# Editing an antibody Fv against a phage gp6-like head-tail connector protein

The target was a phage gp6-like head-tail connector protein from Bacillaceae: MLEKLKNYLRVTWDDENEDLDQILKRGKDYLNEIAGVELDFEKDSLAIQLLLDFGRYVYNNSFELFEANFESQLLRLSLREGLKEHAENE

The starting Fv, numbered sequentially along each of VH and VL, was: VH: QVQLQESGAEVMKPGASVKISCKATGYSSDDDLAEWVKQRPGHGLEWIGEILLEYGITYYNEKFKGKATFTADTSSNTAYMQLSSLTSEDSAVYYCARIYKAEEYWGQGTTLTVSS VL: DIELTQSPATLSVTPGDSVSLSCRASQSINNKLHWYQQKSHESPRLLIKYASKLESGIPSRFSGSGSGTDFTLSINSVETEDFGMYFCQQIFLLPLTFGGGTKLEIK

Predicted complex (target, then binder):
Amino acid sequence: MLEKLKNYLRVTWDDENEDLDQILKRGKDYLNEIAGVELDFEKDSLAIQLLLDFGRYVYNNSFELFEANFESQLLRLSLREGLKEHAENE
Amino acid sequence: QVQLQESGAEVMKPGASVKISCKATGYSSDDDLAEWVKQRPGHGLEWIGEILLEYGITYYNEKFKGKATFTADTSSNTAYMQLSSLTSEDSAVYYCARIYKAEEYWGQGTTLTVSS
Amino acid sequence: DIELTQSPATLSVTPGDSVSLSCRASQSINNKLHWYQQKSHESPRLLIKYASKLESGIPSRFSGSGSGTDFTLSINSVETEDFGMYFCQQIFLLPLTFGGGTKLEIK
Repeated sequence: MLEKLKNYLRVTWDDENEDLDQILKRGKDYLNEIAGVELDFEKDSLAIQLLLDFGRYVYNNSFELFEANFESQLLRLSLREGLKEHAENE
Repeated sequence: QVQLQESGAEVMKPGASVKISCKATGYSSDDDLAEWVKQRPGHGLEWIGEILLEYGITYYNEKFKGKATFTADTSSNTAYMQLSSLTSEDSAVYYCARIYKAEEYWGQGTTLTVSS
Repeated sequence: DIELTQSPATLSVTPGDSVSLSCRASQSINNKLHWYQQKSHESPRLLIKYASKLESGIPSRFSGSGSGTDFTLSINSVETEDFGMYFCQQIFLLPLTFGGGTKLEIK
């Protein structure tokens, strides 16, 4: 995910790699909490999209705008996982 | 060596649809981002949106929702933009830019003329 | 959407002059501003990332400065190949937006 985020941000330098890794860890924890499960950030397109955009907005010191701008996608993520939980219990 | 080739110039009638291609050579489409930009004389540059080719994930500028649709063919390393319900306002040069290993590469531009 | 206002609209100079081009953002965008050059009948060319980071292959006579809302592209000793359009772009928020451009032309 680090190299995918660096490409998304157009960052060619390596001296921010540790900071970007911490942003990714924070983003995974945040999205897993929204979903109520551990997401697959290698294969789940919605999770990957939200993680990369979380990374952009946090890198830009704009996390509060991330939640506002991606509200519908975050809701879709939460509803999708809730529907999977319902189907598994039936 | 990375090279981008957009499809050739198009002349279209109002109400038609057109599909513009952006083929990249010299790299694979893993971790590849394509961006689309519109340029009209006197209007500068307008960002239409982007697609992450590997995942098919798209983001559209709200001004172009319903007008532009992005797709990709990762096997041919080609990004596509379809413009629908063409009007004279869609007459412009359309650029694709590809971002690979955090470097930007630009296509040569596709001139679209919409006339009645 | 974040508006970028470039000034002046046109700047007429002779080769050898030093110039500054301005880009102002409608809100703070930190250093998340790119500068592009576009010559007639060519695609845009990225000059500077993140307000001040000069792209590989770009002559050192180009430099960028600023943060927040006010940004400057400087060209020290303009050469004949430098005439054309210059655009700023913010990459702070989606949708990405460009300024209206500054035309650098020969006097």

Every complex described here was modelled, and every binding outcome was a prediction rather than a measurement.

## 1. VH I57D

The first edit, VH I57D, was predicted to be tolerated, with no real gain. In CDR-H2, isoleucine had rested against the target's Ser45, Ile48 and Gln49. Aspartate kept the polar neighbours and lost Ile48, suggesting that this hydrophobic contact was dispensable. The starting design remained the current lead.

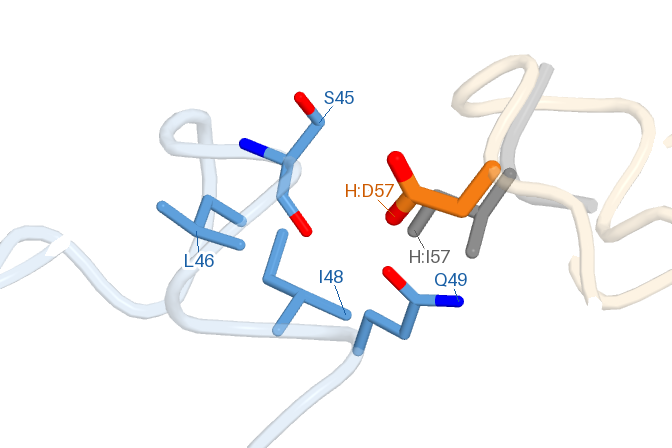
VH I57D beside target Ser45, Ile48 and Gln49, with the old side chain gray, the new one orange and target residues blue. Each close-up shows one of several predicted models, with close polar atoms joined by dashes; the text follows the consensus of the predictions, so the two can differ.

## 2. VH A102Q + VL H34Q

VH A102Q + VL H34Q performed about like the current lead in silico and was not kept. The CDR-H3 glutamine preserved alanine's backbone hydrogen bond to target Asn7 and reached Lys6, but no longer lay against Arg10. VL position 34 only grazed that arginine with either residue.

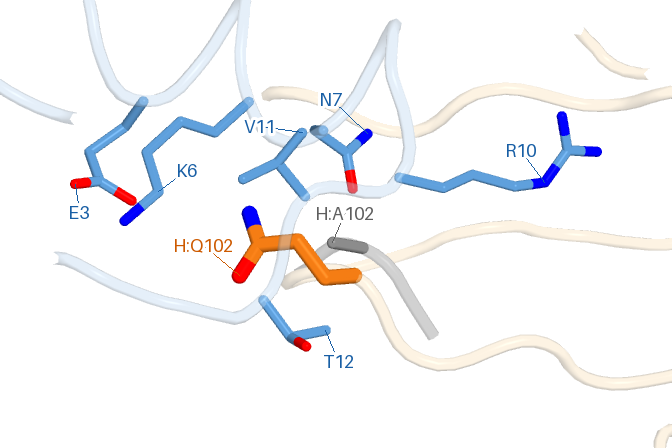
VH A102Q among target Lys6, Asn7, Arg10, Val11 and Thr12.

## 3. VH I99P + Y100M

Next came VH I99P + Y100M, which was expected to hurt. Proline still touched target Arg10, but the backbone hydrogen bonds from VH positions 99, 101 and 102 to target Asn7 disappeared. Proline, rigid and lacking an amide hydrogen, may have distorted CDR-H3, although the methionine could have contributed despite its scant target contact.

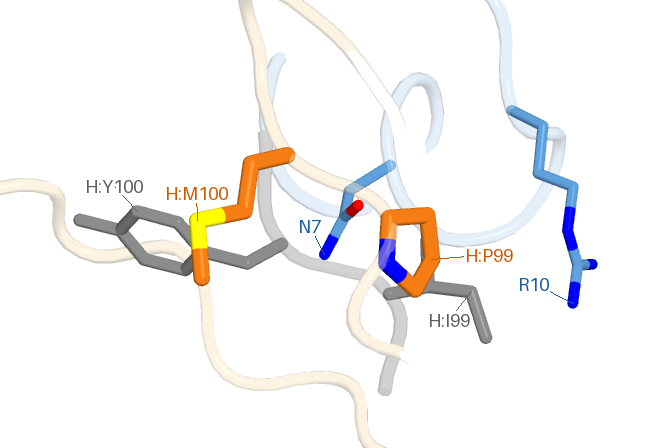
VH I99P + Y100M near target Asn7 and Arg10.

## 4. VH L33V + VL F92L

The variant VH L33V + VL F92L underperformed in silico. In CDR-L3, leucine stayed against target Asn60 but lost the backbone hydrogen bond that phenylalanine had made there. VH position 33 was marginal to the interface before and after. Neither edit was tested alone.

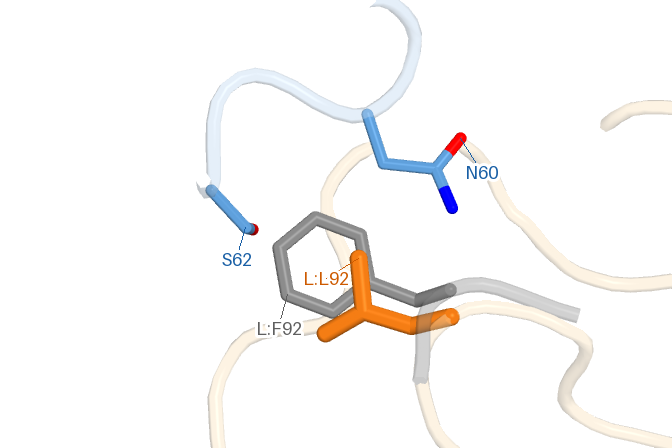
VL F92L beside target Asn60 and Ser62.

## 5. VH D32Y + VL Y50L

VH D32Y + VL Y50L was predicted to be severely damaging, and no reliable complex emerged. In CDR-L2, VL Tyr50 had hydrogen-bonded to the backbone of target Leu9 while leaning on Trp13 and Tyr59. Leucine offers neither hydroxyl nor ring, a plausible cost. VH Asp32 had only brushed target Asn7, though added bulk there might also have mattered.

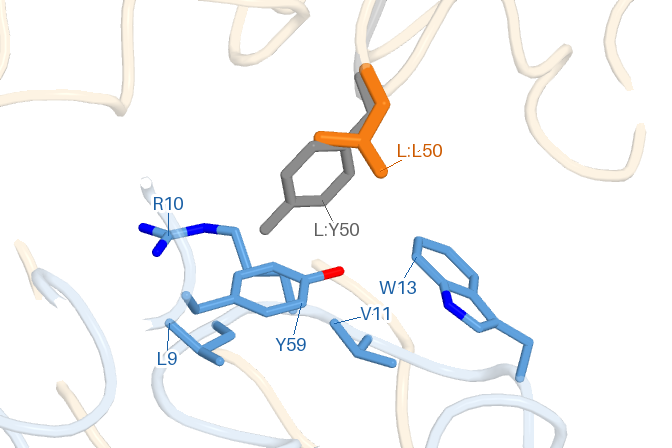
VL Y50L laid onto the earlier design's pose, near target Leu9, Trp13 and Tyr59.

## 6. VH A102V + E103N

Together, VH A102V + E103N were expected to reduce affinity sharply. The alanine had nestled against target Arg10, Val11 and Thr12, and the glutamate against Thr12. A branched valine might have crowded this stretch, or the lost charge might have mattered, but the modelled placement was too uncertain to tell.

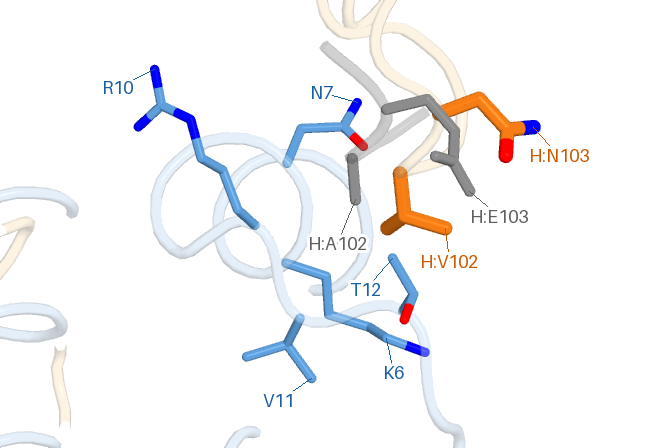
VH A102V + E103N near target Asn7, Arg10, Val11 and Thr12.

## 7. VL K32R

The single edit VL K32R was expected to enhance affinity, and this variant became the current lead. The CDR-L1 lysine had simply rested on target Asn60. Arginine lay against both Tyr59 and Asn60 of the target, hydrogen-bonding to the former's backbone and to the latter. Its broad guanidinium group probably outweighed the loss of VL Ile91's backbone bond to Asn60.

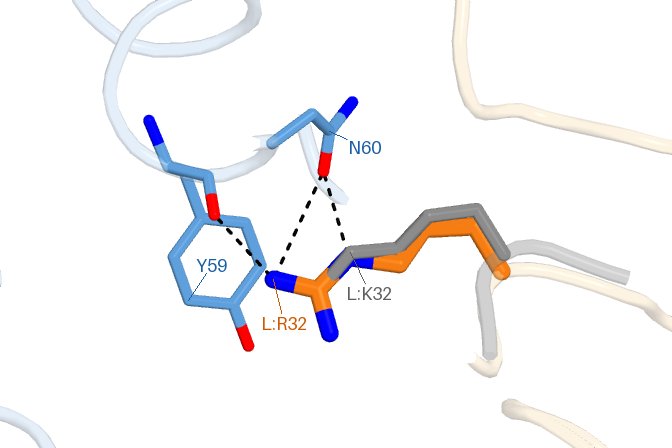
VL K32R beside target Tyr59 and Asn60.

## 8. VH Y55F + VL N30L

On that background, VH Y55F + VL N30L outperformed the current lead in silico, and both edits were carried forward. Without its hydroxyl, the CDR-H2 ring left target Lys4, kept Ile48 and met Glu42. VL Leu30 settled against target Asn60, whereas asparagine had only skimmed Asn61. Either packing change could have supplied the gain.

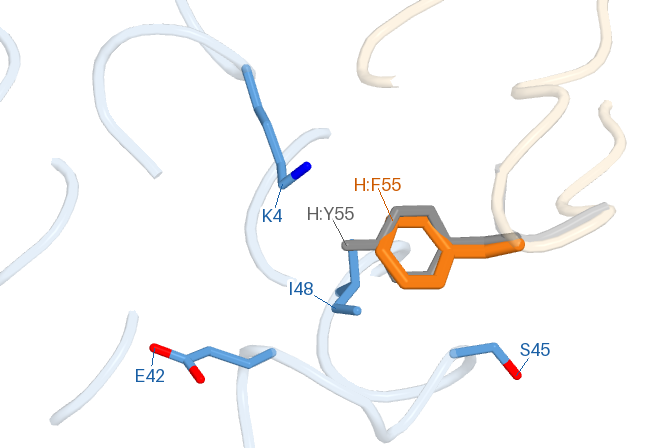
VH Y55F among target Lys4, Glu42, Ser45 and Ile48.

## 9. VH L52R + Y59P

VH L52R + Y59P was predicted to be neutral, so the current lead stood. Arginine, like leucine before it, made only glancing contacts, and proline gave up tyrosine's contact with target Phe70. VH Asp31 lost its salt bridge to target Lys4 while VH Glu50 gained one to Arg10, so gains and losses may have cancelled.

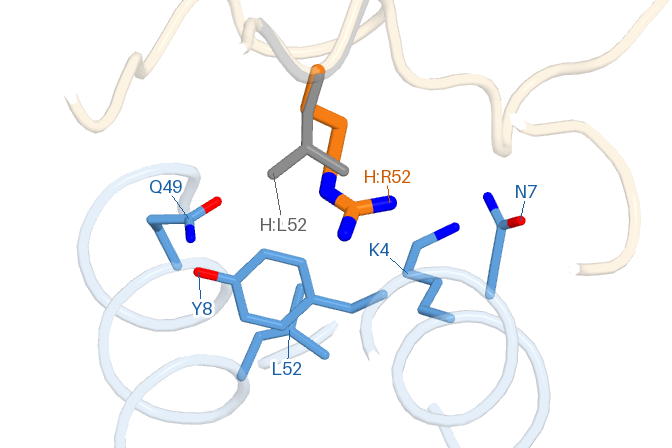
VH L52R near target Lys4, Tyr8, Gln49 and Leu52.

## 10. VH E35I + VL F92I

The pair VH E35I + VL F92I was expected to hurt. Replacing VH Glu35 removed a salt bridge to target Arg10, and VH Ile99 lost its backbone bond to Asn7. VH Glu50 picked up the arginine, apparently without making up the difference. VL Ile92 kept phenylalanine's contacts with target Asn60, which pointed tentatively toward the VH edit.

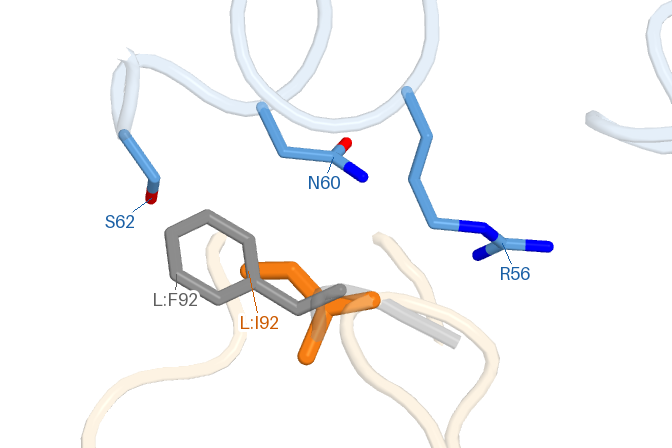
VL F92I beside target Arg56, Asn60 and Ser62.

## 11. VH A102M + VL F92L

In silico, VH A102M + VL F92L underperformed by a wide margin. Methionine traded target Arg10 for Lys6, much as the tolerated glutamine had, and VL Leu92 this time kept its backbone bond to target Asn60. Some packing on target Phe70 and Asn60 vanished elsewhere, but the contacts did not explain so large a drop.

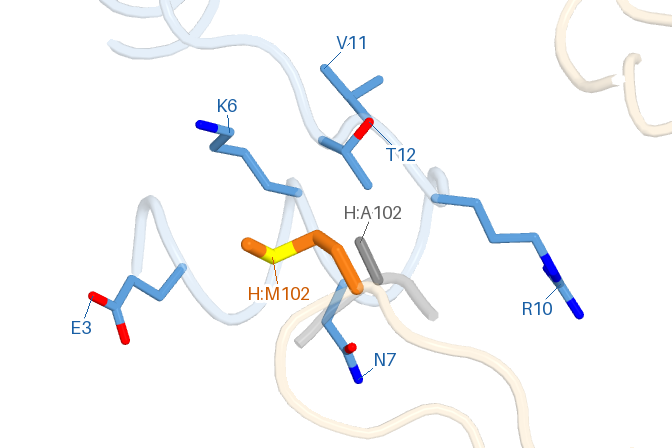
VH A102M among target Lys6, Asn7, Arg10, Val11 and Thr12.

## 12. VH I57K + VL R32Q

VH I57K + VL R32Q was predicted to be highly damaging. Glutamine still touched target Asn60 but lost arginine's hydrogen bonds to it and to the target's Tyr59 backbone. Meanwhile, VH Lys57 left target Ser45 and Ile48 and brought positive charge near Arg76. Lost bonds and repulsion were both plausible causes.

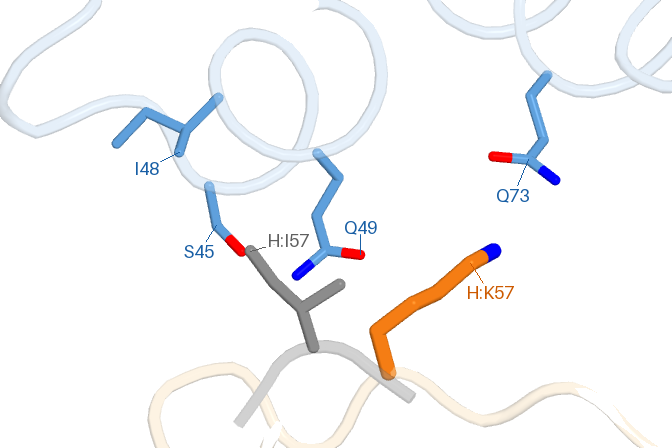
VH I57K near target Ser45, Ile48, Gln49 and Gln73.

## 13. VH A102Y + VL Y50L

Combining VH A102Y + VL Y50L was expected to reduce affinity greatly. VH Tyr102 touched target Lys6 and Thr12 but lost the backbone bond to Asn7, as did VH Ile99. VL Leu50 retained target Trp13 while losing Tyr59 and the bond to Leu9. Both loops thus shed hydrogen bonds, and either edit could have been responsible.

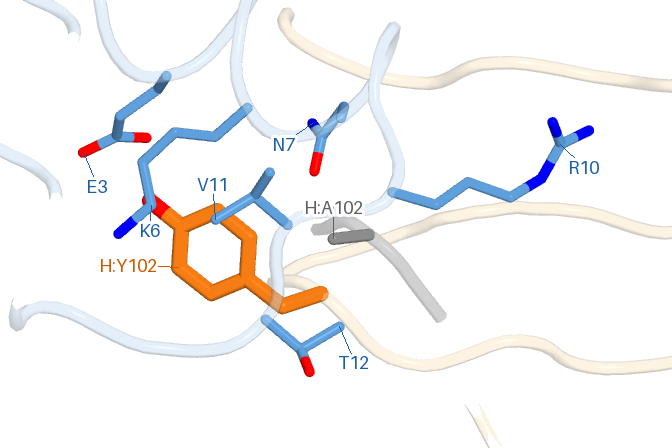
VH A102Y near target Lys6, Asn7, Arg10 and Thr12.

## 14. VH F55N + VL R32L

VH F55N + VL R32L was expected to hurt badly, and its complex could not be modelled with confidence. The edits removed the ring that had met target Glu42 and Ile48, along with the arginine that had bonded to target Tyr59 and Asn60. Presumably a small amide and a nonpolar leucine could not fill both roles.

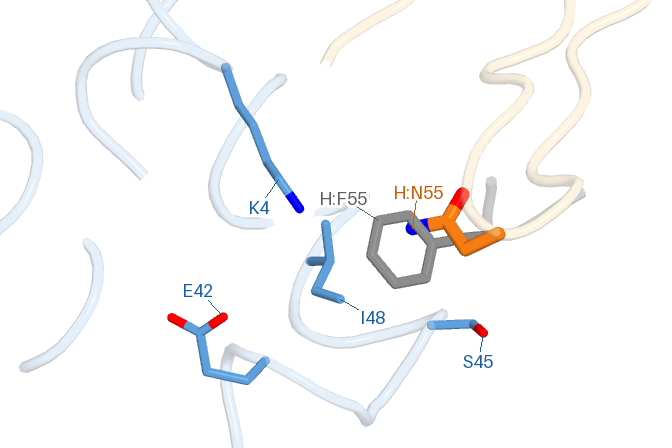
VH F55N near target Lys4, Glu42, Ser45 and Ile48.

## 15. VH E104Q + VL L94Q

VH E104Q + VL L94Q was predicted to be advantageous and became the current lead. In CDR-L3, glutamine exchanged leucine's contacts with target Arg56 and Tyr57 for a hydrogen bond to Tyr8. VH Gln104 gave up glutamate's salt bridge to target Arg10, while VH Glu50 switched from Tyr8 to that arginine. This exchange of polar partners may have suited the site, though neither edit could be credited alone.

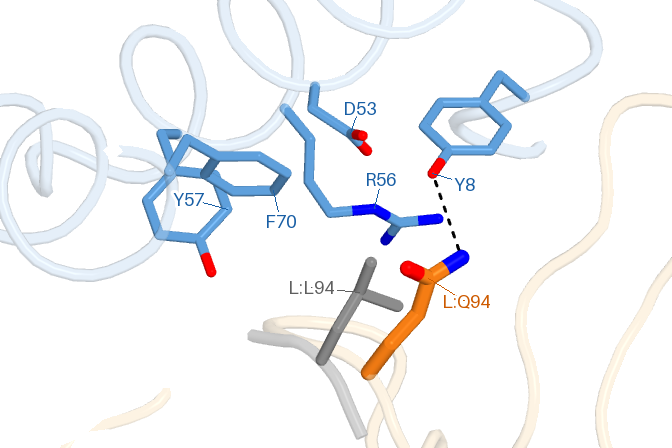
VL L94Q among target Tyr8, Asp53, Arg56 and Tyr57.

## 16. VL R32E + L96K

VL R32E + L96K underperformed heavily in silico, yielding no trustworthy pose. Glutamate reversed the charge and could not donate arginine's hydrogen bonds to target Tyr59 and Asn60. VL Leu96 had sat at the fringe of target Arg10 and Arg56, where a lysine might have been repelled.

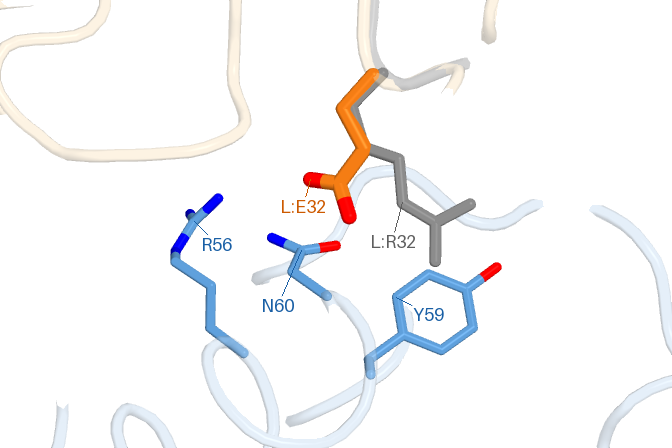
VL R32E laid onto the earlier design's pose, near target Arg56, Tyr59 and Asn60.

## The final design and what the predictions favored

The best design came from variant 15 and carried VH Y55F + E104Q with VL N30L + K32R + L94Q. It far outperformed the starting design in silico, with a confidently modelled interface.

Its sequence was: VH: QVQLQESGAEVMKPGASVKISCKATGYSSDDDLAEWVKQRPGHGLEWIGEILLEFGITYYNEKFKGKATFTADTSSNTAYMQLSSLTSEDSAVYYCARIYKAEQYWGQGTTLTVSS VL: DIELTQSPATLSVTPGDSVSLSCRASQSILNRLHWYQQKSHESPRLLIKYASKLESGIPSRFSGSGSGTDFTLSINSVETEDFGMYFCQQIFLQPLTFGGGTKLEIK

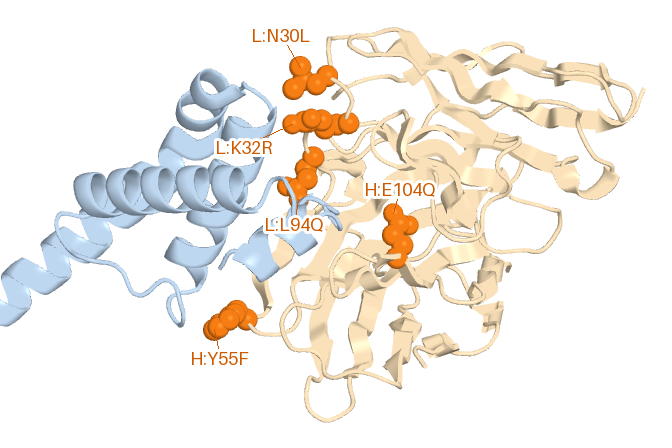
The whole final complex, with the target pale blue, the binder pale orange and side chains that differ from the start as orange spheres.

So what did this target want? On VH, the predictions favored designs with acidic Asp31 and Glu54 facing target Lys4, and Glu35 and Glu50 facing target Arg10. The backbone of VH positions 99, 101 and 102 held target Asn7, with a small alanine at 102 and glutamine tolerated. VH Phe55 supplied a nonpolar ring beside target Ile48, while VH position 57 accepted isoleucine or aspartate.

On VL, the clearest preference was Arg32, a hydrogen-bond donor for target Tyr59 and Asn60 and the only gain traced to a single edit. The favored design also placed aromatic VL Tyr50 by target Leu9 and Trp13, hydrophobic VL Leu30 and Phe92 against target Asn60, and polar VL Gln94 at target Tyr8.

The predictions disfavored variants with proline at VH 99, with valine, methionine or tyrosine at VH 102, or with lysine near target arginines at VH 57 or VL 96. They also disfavored those that replaced VH Glu35 or VL Arg32, Tyr50 or Phe92. All these warnings came from paired edits, so each position's share remained an inference.